User: A threonine sits among the leucines, isoleucines and valines on the helical face of my target, a PE domain-containing protein from Mycolicibacterium.

The target sequence is: MKVTVQIAGTIAYGLLDTTAGVIKLVGQYISTIPVIGPPIGNVFIAVADATQNVAYAVARATHVGPYSTSG

My starting minibinder, 90 residues long, is: SKLERKLKKLAKFAEEAEKKKKELEEKLKTAKPEDIPYAAADFHKDVMDLMRKYLSDFVDVDEDLVIKDKNGNVLFKQHLDVTPKPILNN

Modelled complex:
């Protein structure tokens, strides 16, 4: 069985979204450290956001939508 | 101090993760659709390895990842646990 474009996109988006989410979560956690945390956490969040943009580009190119519905 | 050493590791993680992200972007410029999941998996694995290497004071990362295909099937999985450690909130 061959991997279709949609299956490839779903897997890649899921991995990139998870990676970005973990980086962002760690960045948010670091940002709770008084004084010194926010500058470092902001760098993590920037890397996470850049990663999330790659995830969105993959989803668009493979016609896989991100799931952004709350609820 | 201990805090300064931990901060150096955090900065190192961010630097290395950004490098991995740029490497992924380069791979994706020439990737065929069937290669995209493996490029994404390599990146994810690299970042988790960076977390284990540089962020072990802050989090525990326990992950298996799988993917497969070419008649091994599965096509993904993961089993990811990222658990915060008590660090500097005092």
């Amino acid at each position: 069985m061959k991997v279709t474009v949609q299956i490839a996109g779903t897997i890649a988006y899921g991995l990139l979204d998870t990676t970005a989410g973990v980086i962002k979560l760690v960045g948010q956690y670091i940002s709770t450290i008084p004084v010194i945390g926010p500058p470092i956490g902001n760098v993590f969040i920037a890397v996470a956001d850049a990663t999330q943009n790659v995830a969105y580009a993959v989803a668009r190119a493979t016609h896989v939508g991100p799931y952004s519905t709350s609820g | 101090s201990k805090l300064e050493r931990k901060l150096k590791k955090l900065a190192k993680f961010a630097e290395e993760a950004e490098k991995k992200k740029k490497e992924l972007e380069e791979k994706l410029k020439t990737a065929k659709p069937e290669d995209i999941p493996y490029a994404a998996a390599d990146f994810h694995k690299d970042v988790m390895d960076l977390m284990r290497k540089y962020l072990s004071d802050f989090v525990d990362v326990d992950e298996d990842l799988v993917i497969k295909d070419k008649n091994g099937n599965v096509l993904f999985k993961q089993h990811l646990d990222v658990t915060p450690k008590p660090i500097l909130n005092n």

How does the binder meet that threonine and its surroundings?

Advisor: Every structure and binding outcome here is a computed prediction, and none is measured in an experiment. The threonine, target T19, forms a hydrogen bond with H44 on the binder's second helix. That helix runs along the target from V5 to I23, while the first helix covers target residues such as I36, F44 and V54. The binder's loops and strands add further nonpolar contacts.

User: Would the binder bind better or worse after K21->L?

Advisor: Better, according to the prediction. On the first helix, lysine touches only target A50, whereas leucine also reaches T51 and V54. A branched hydrocarbon probably suits this mostly nonpolar patch better than a charged chain. Binder M51 also picks up target V26. This variant becomes the current lead.

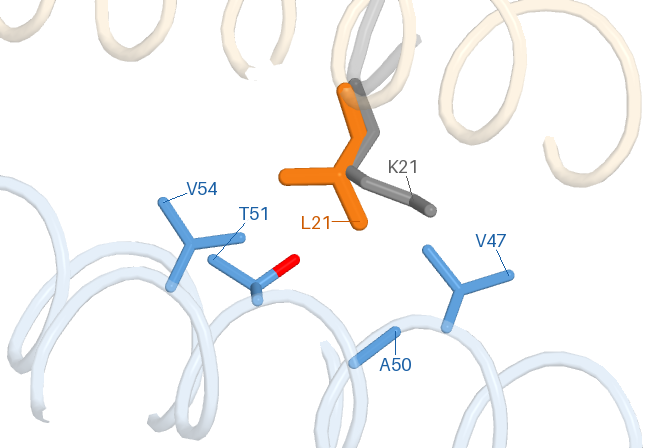
K21->L beside target V47, A50, T51 and V54, with the old side chain gray, the new one orange and target residues blue. In every panel, a dashed line is a polar contact in that particular model; only those that persist from model to model count as bonds in the text.

User: Does A40->W tend to improve or spoil binding?

Advisor: It is predicted to spoil it badly. Binder A40, on the second helix, nestles against target A12, L15 and L16. With tryptophan, no reliable bound arrangement emerges, which suggests that a space suited to a methyl group cannot take a double ring. The current lead keeps alanine.

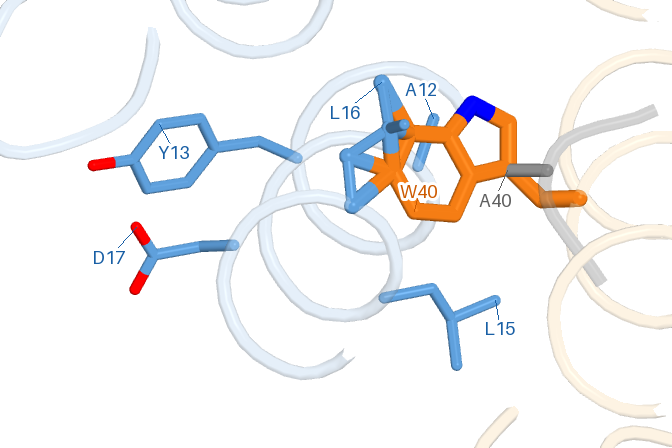
A40->W with target A12, Y13, L15, L16 and D17.

User: Would F43->R strengthen how the binder grips the target?

Advisor: No, the modelled grip is far weaker. Phenylalanine on the second helix bridges target L16, T19 and T51. Arginine finds no lasting partner, and binder A40 loses target L15. Burying a charge in place of the ring is probably costly, so F43 stays.

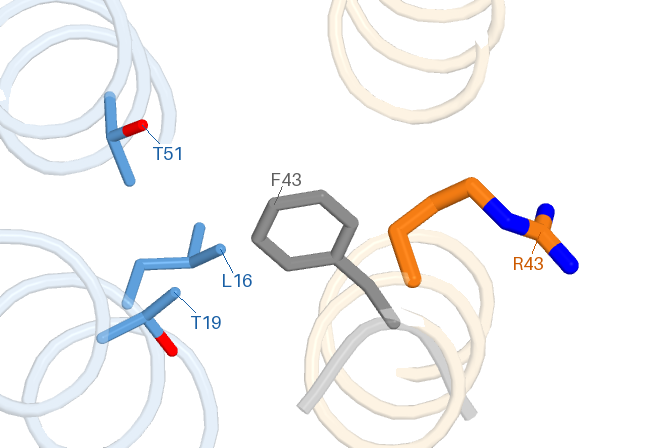
F43->R with target L16, T19 and T51.

User: Is binding better or worse after L3->F?

Advisor: Neither, it is expected to be similar. Near the start of the first helix, both side chains rest on target I36, so the larger ring gains no new partner. Binder M51 loses target V26 at no evident cost. The current lead is unchanged.

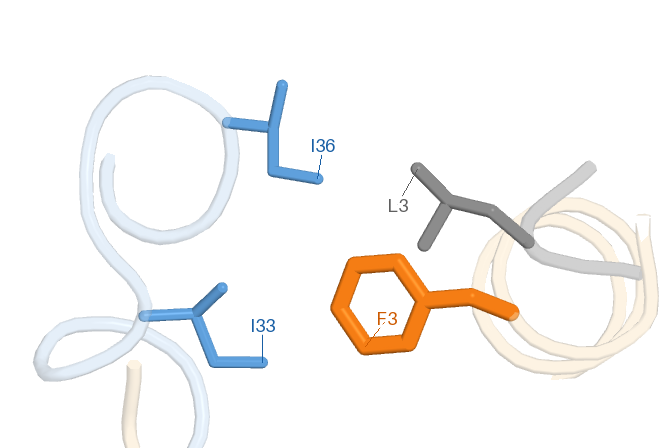
L3->F near target I33 and I36, with the old binder laid onto the new pose.

User: Does the F43->V substitution help or harm binding?

Advisor: It harms predicted binding and is not kept. Valine holds none of the ring's contacts with target L16, T19 and T51. Binder L65 gains target L15, but binder L21 and M51 lose target V54 and V26, respectively. Since valine is nonpolar too, this position seems to need reach as well as greasiness.

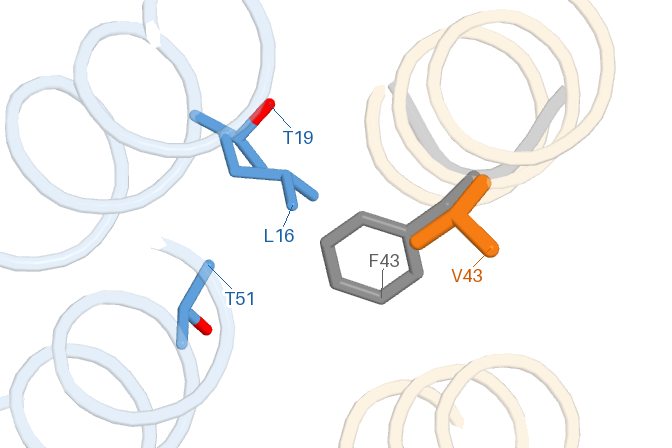
F43->V with target L16, T19 and T51.

User: Would F58->L tighten the grip?

Advisor: No, the computed grip weakens sharply. From a binder loop, phenylalanine leans on target I33, while leucine only grazes Y29 and I30. Binder V59 and V82 lose target V26 and V22, although binder I36 gains target A12. The ring may help seat the neighbouring strands, and it stays.

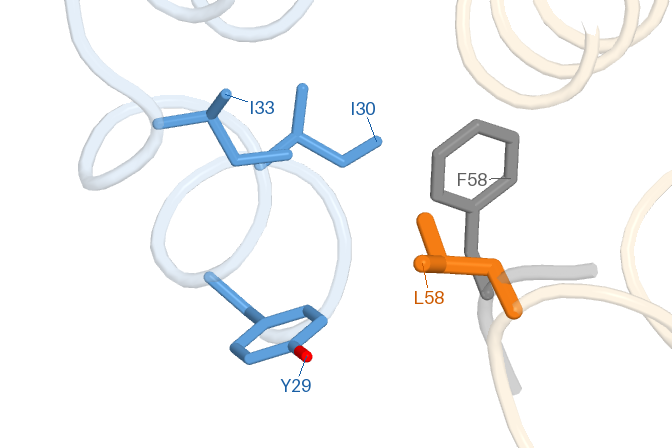
F58->L with target Y29, I30 and I33.

User: Would the binder fare better or worse with V59->M?

Advisor: Worse, the prediction suggests. Either residue on the first strand touches target V26. Elsewhere, binder L65 gains target L15 and T18, and binder I67 gains target T10, while binder M51 and V82 lose target V26 and V22. Valine favors strands and may hold this region in better shape, so it is retained.

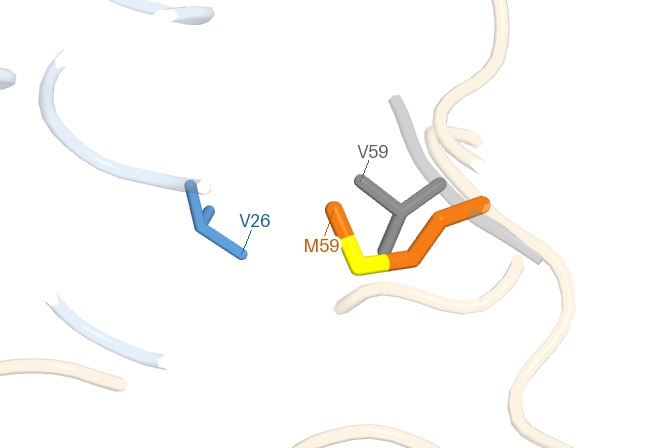
V59->M with target V26.

User: Is H44->F likely to improve binding or spoil it?

Advisor: It spoils modelled binding severely. Histidine lies against target L15 and hydrogen-bonds to T19, and with phenylalanine the binder has no dependable placement. The new ring cannot make that bond, a plausible cause, though its extra bulk could also matter. H44 stays.

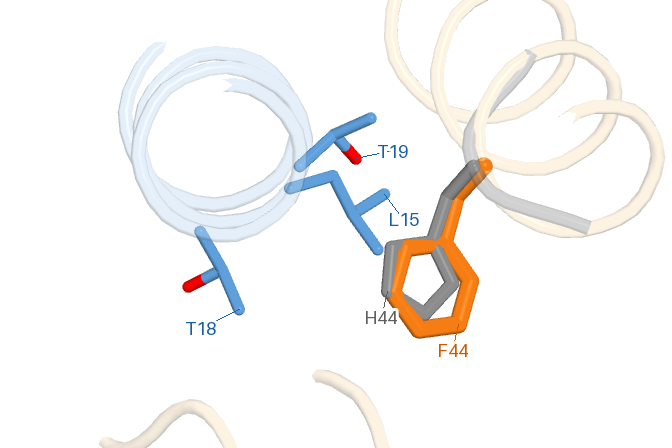
H44->F with target L15, T18 and T19.

User: Would T83->K strengthen the hold on the target?

Advisor: No, predicted binding stays roughly where it was. Neither threonine nor lysine at this second-strand position keeps steady contact with the target, which probably explains why the added charge matters little. The substitution is not carried forward.

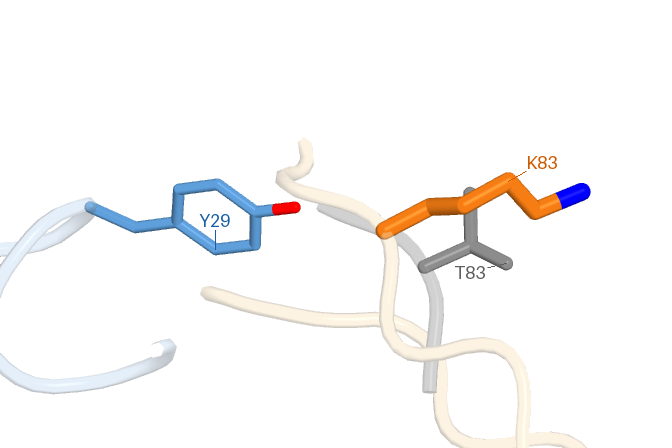
T83->K with target Y29.

User: After L21->Q, would the binder bind better or worse?

Advisor: Worse, as computed. Glutamine keeps target A50 and T51 but gives up V54, perhaps because its amide is a poor match for valine. Binder A14 and E18 gain target V43 and V47, and binder M51 loses target V26. The current lead keeps leucine.

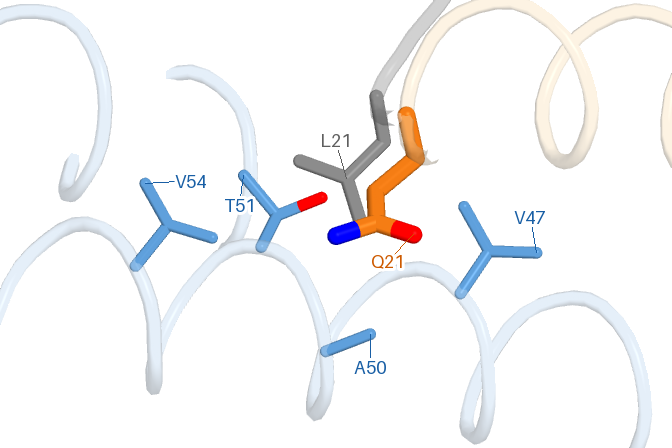
L21->Q with target V47, A50, T51 and V54.

User: And does L21->H tend to improve or spoil binding?

Advisor: It tends to spoil it in the prediction. Histidine touches target A50 and T51 and hydrogen-bonds to their backbone, but misses V54, and binder L24 loses target L16. Lysine, glutamine and histidine all fail to engage that valine, so nonpolar coverage seems worth more here than hydrogen bonding. Leucine stays.

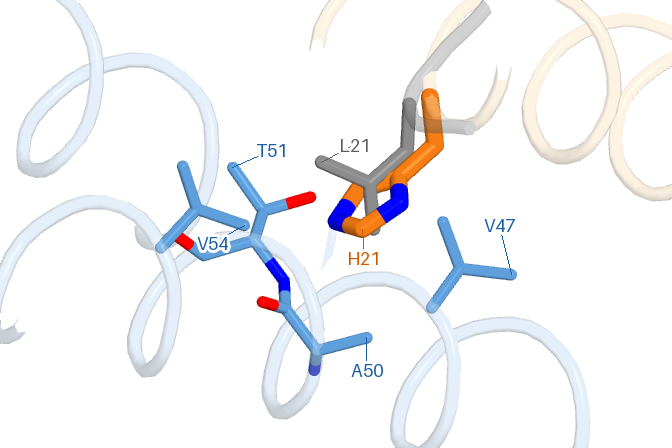
L21->H with target V47, A50, T51 and V54.

User: Would M48->L give a firmer grip?

Advisor: No, the expected grip is about the same. Methionine on the second helix reaches target V22, while the shorter leucine has no stable contact, and binder M51 loses target V26. Other binder residues also cover target V22, which may cushion the loss. The current lead stands.

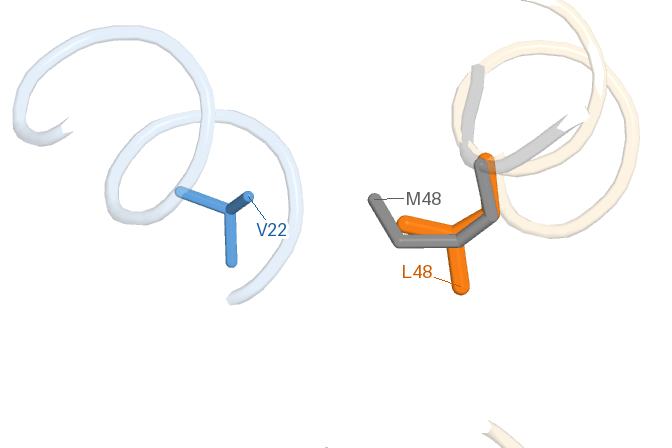
M48->L with target V22.

User: Would binding be better or worse after M51->L?

Advisor: Neither, it is modelled as similar. Methionine, also on the second helix, spans target V22, I23 and V26, whereas leucine just brushes V22 and V26. Binder M48 loses target V22 too. Gains elsewhere may compensate: binder I36 meets target A12, and binder L65 and I67 meet target L15. Methionine is retained.

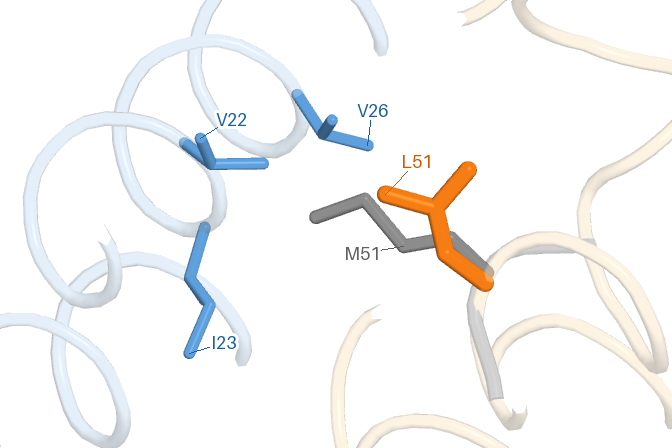
M51->L with target V22, I23 and V26.

User: Does F58->I help or hurt?

Advisor: It hurts predicted binding. Isoleucine settles on target I30 instead of I33. Binder L65 gains target L15 and T18, binder I67 gains target T10, and binder M51 loses target V26. With leucine and isoleucine both falling short, this loop appears to prefer a broad aromatic side chain, and F58 stays.

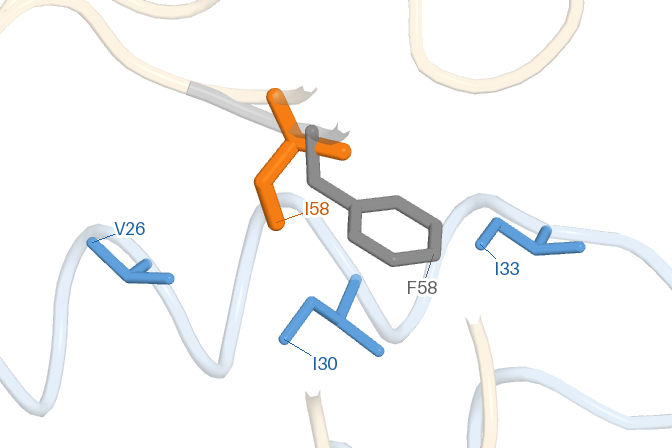
F58->I with target V26, I30 and I33.

User: Would P84->L strengthen the binder's grip?

Advisor: Yes, it greatly strengthens modelled binding. Proline on the second strand touches target Y29, and leucine keeps that contact while extending to target L25. It probably buries more nonpolar surface, and removing proline may also ease the strand's backbone. Binder M51 loses target V26. This variant, with K21->L + P84->L, becomes the current lead.

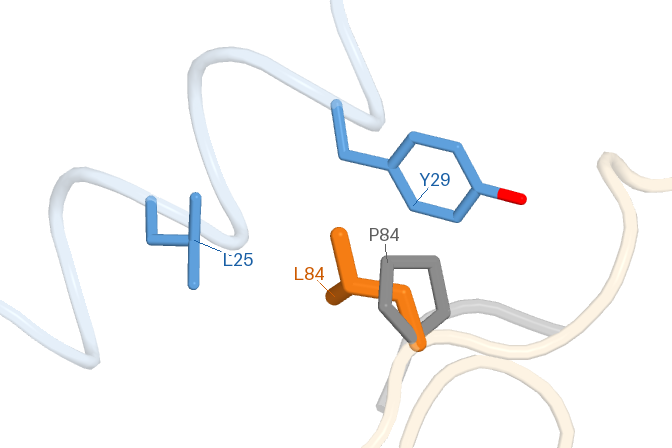
P84->L with target L25 and Y29.

User: Is the binder better or worse off with D42->N?

Advisor: Neither, binding is predicted to be similar. Although this position is on the second helix, neither aspartate nor asparagine engages the target consistently, so removing the charge apparently changes little. The current lead keeps aspartate.

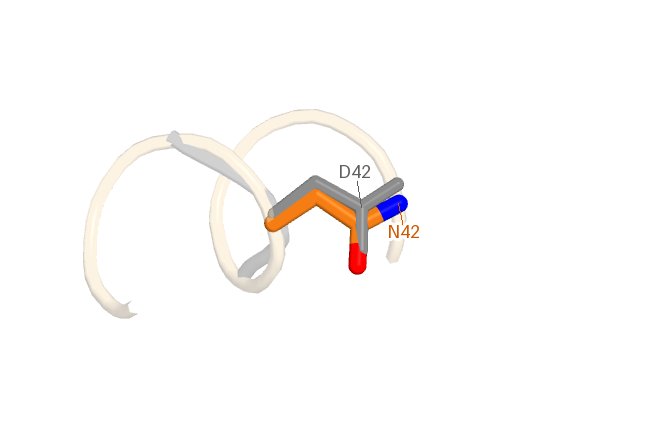
D42->N, with no target residue close enough to be drawn.

User: Does F76->V tend to improve or spoil binding?

Advisor: It seems to do neither in the prediction. This loop phenylalanine covers target I11 and L15, and valine keeps only I11. Binder A40 and H44 also lie against target L15, which may make the ring dispensable. The substitution is not adopted.

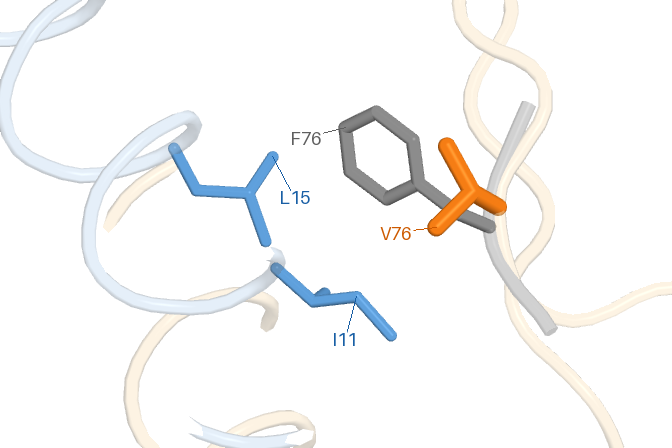
F76->V with target I11 and L15.

User: Would E25->F make the hold stronger?

Advisor: No, it weakens the computed hold. Glutamate on the first helix rests against target V54, presumably through its carbon stem, while phenylalanine hardly reaches it. A rigid ring may fit poorly here, though the contacts alone do not settle the cause. Glutamate stays.

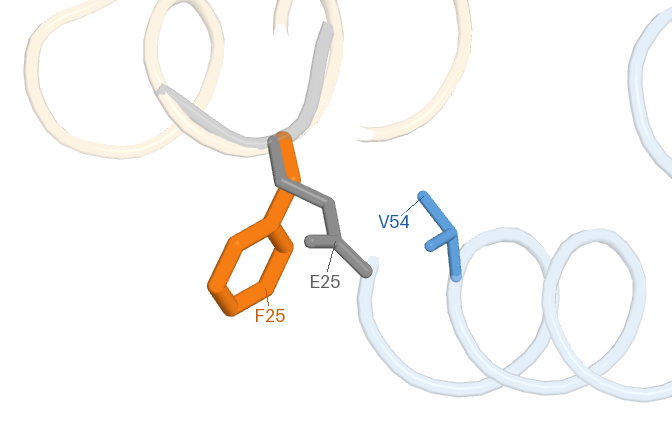
E25->F with target V54.

User: Would the binder bind better or worse after L10->A?

Advisor: Better, by prediction. Leucine on the first helix contacts target I30, I40 and F44, and alanine keeps only F44. However, binder L3 and L7 both gain target I33, so the smaller side chain may let the helix settle more favorably. This variant becomes the current lead.

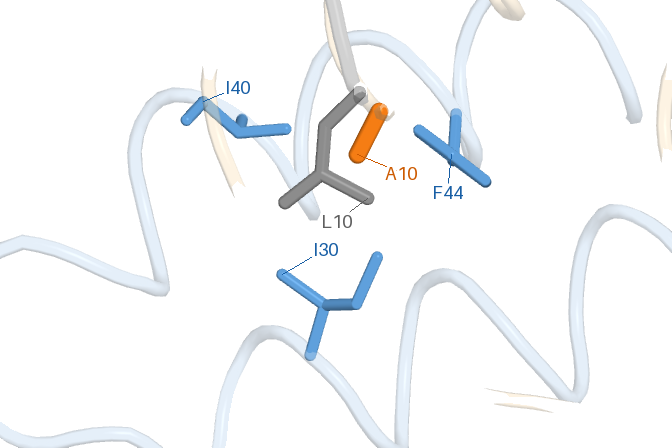
L10->A with target I30, I40 and F44.

User: Which design ranks highest overall?

Advisor: The one carrying L10->A + K21->L + P84->L, which is predicted to bind far better than the start, with a confidently modelled interface.

Its sequence is: SKLERKLKKAAKFAEEAEKKLKELEEKLKTAKPEDIPYAAADFHKDVMDLMRKYLSDFVDVDEDLVIKDKNGNVLFKQHLDVTLKPILNN

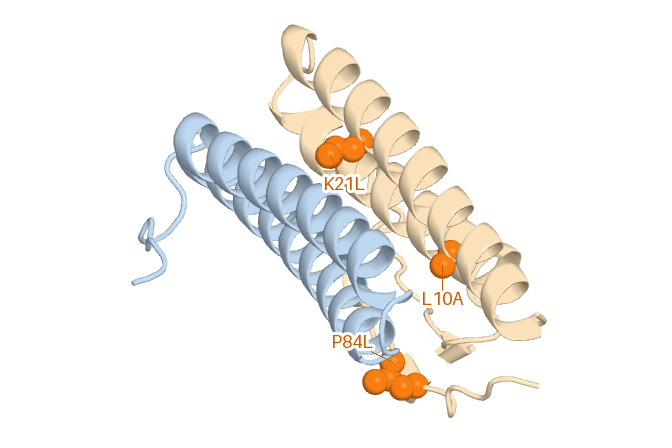
The whole final complex, with the target pale blue, the binder pale orange and the side chains that differ from the start as orange spheres.

User: So what does this target want from a binder?

Advisor: The predictions favor a largely nonpolar surface with each side chain sized to its place. On the binder's second helix, that means small A40 against target A12, L15 and L16, large aromatic F43 across target L16, T19 and T51, and H44 as a hydrogen-bonding partner for target T19.

Around that core, they favor leucine at binder position 21 to reach target V54, and leucine at 84 to cover target L25 and Y29. They also prefer the ring of binder F58, which lies on target I30 in the final design, compact V59 against target V26, and a small residue at binder position 10 beside target F44. Binder positions 3, 42, 48, 51, 76 and 83 each tolerate the one substitution tried.

The predictions argue against bulk at binder position 40, a charged or short side chain at 43, phenylalanine at 44, polar residues at 21, aliphatic replacements at 58 and methionine at 59. Nor does adding a greasy ring guarantee a gain, as positions 3 and 25 show. Nonpolar side chains are favored where they fit the target and leave their neighbours room to fit too.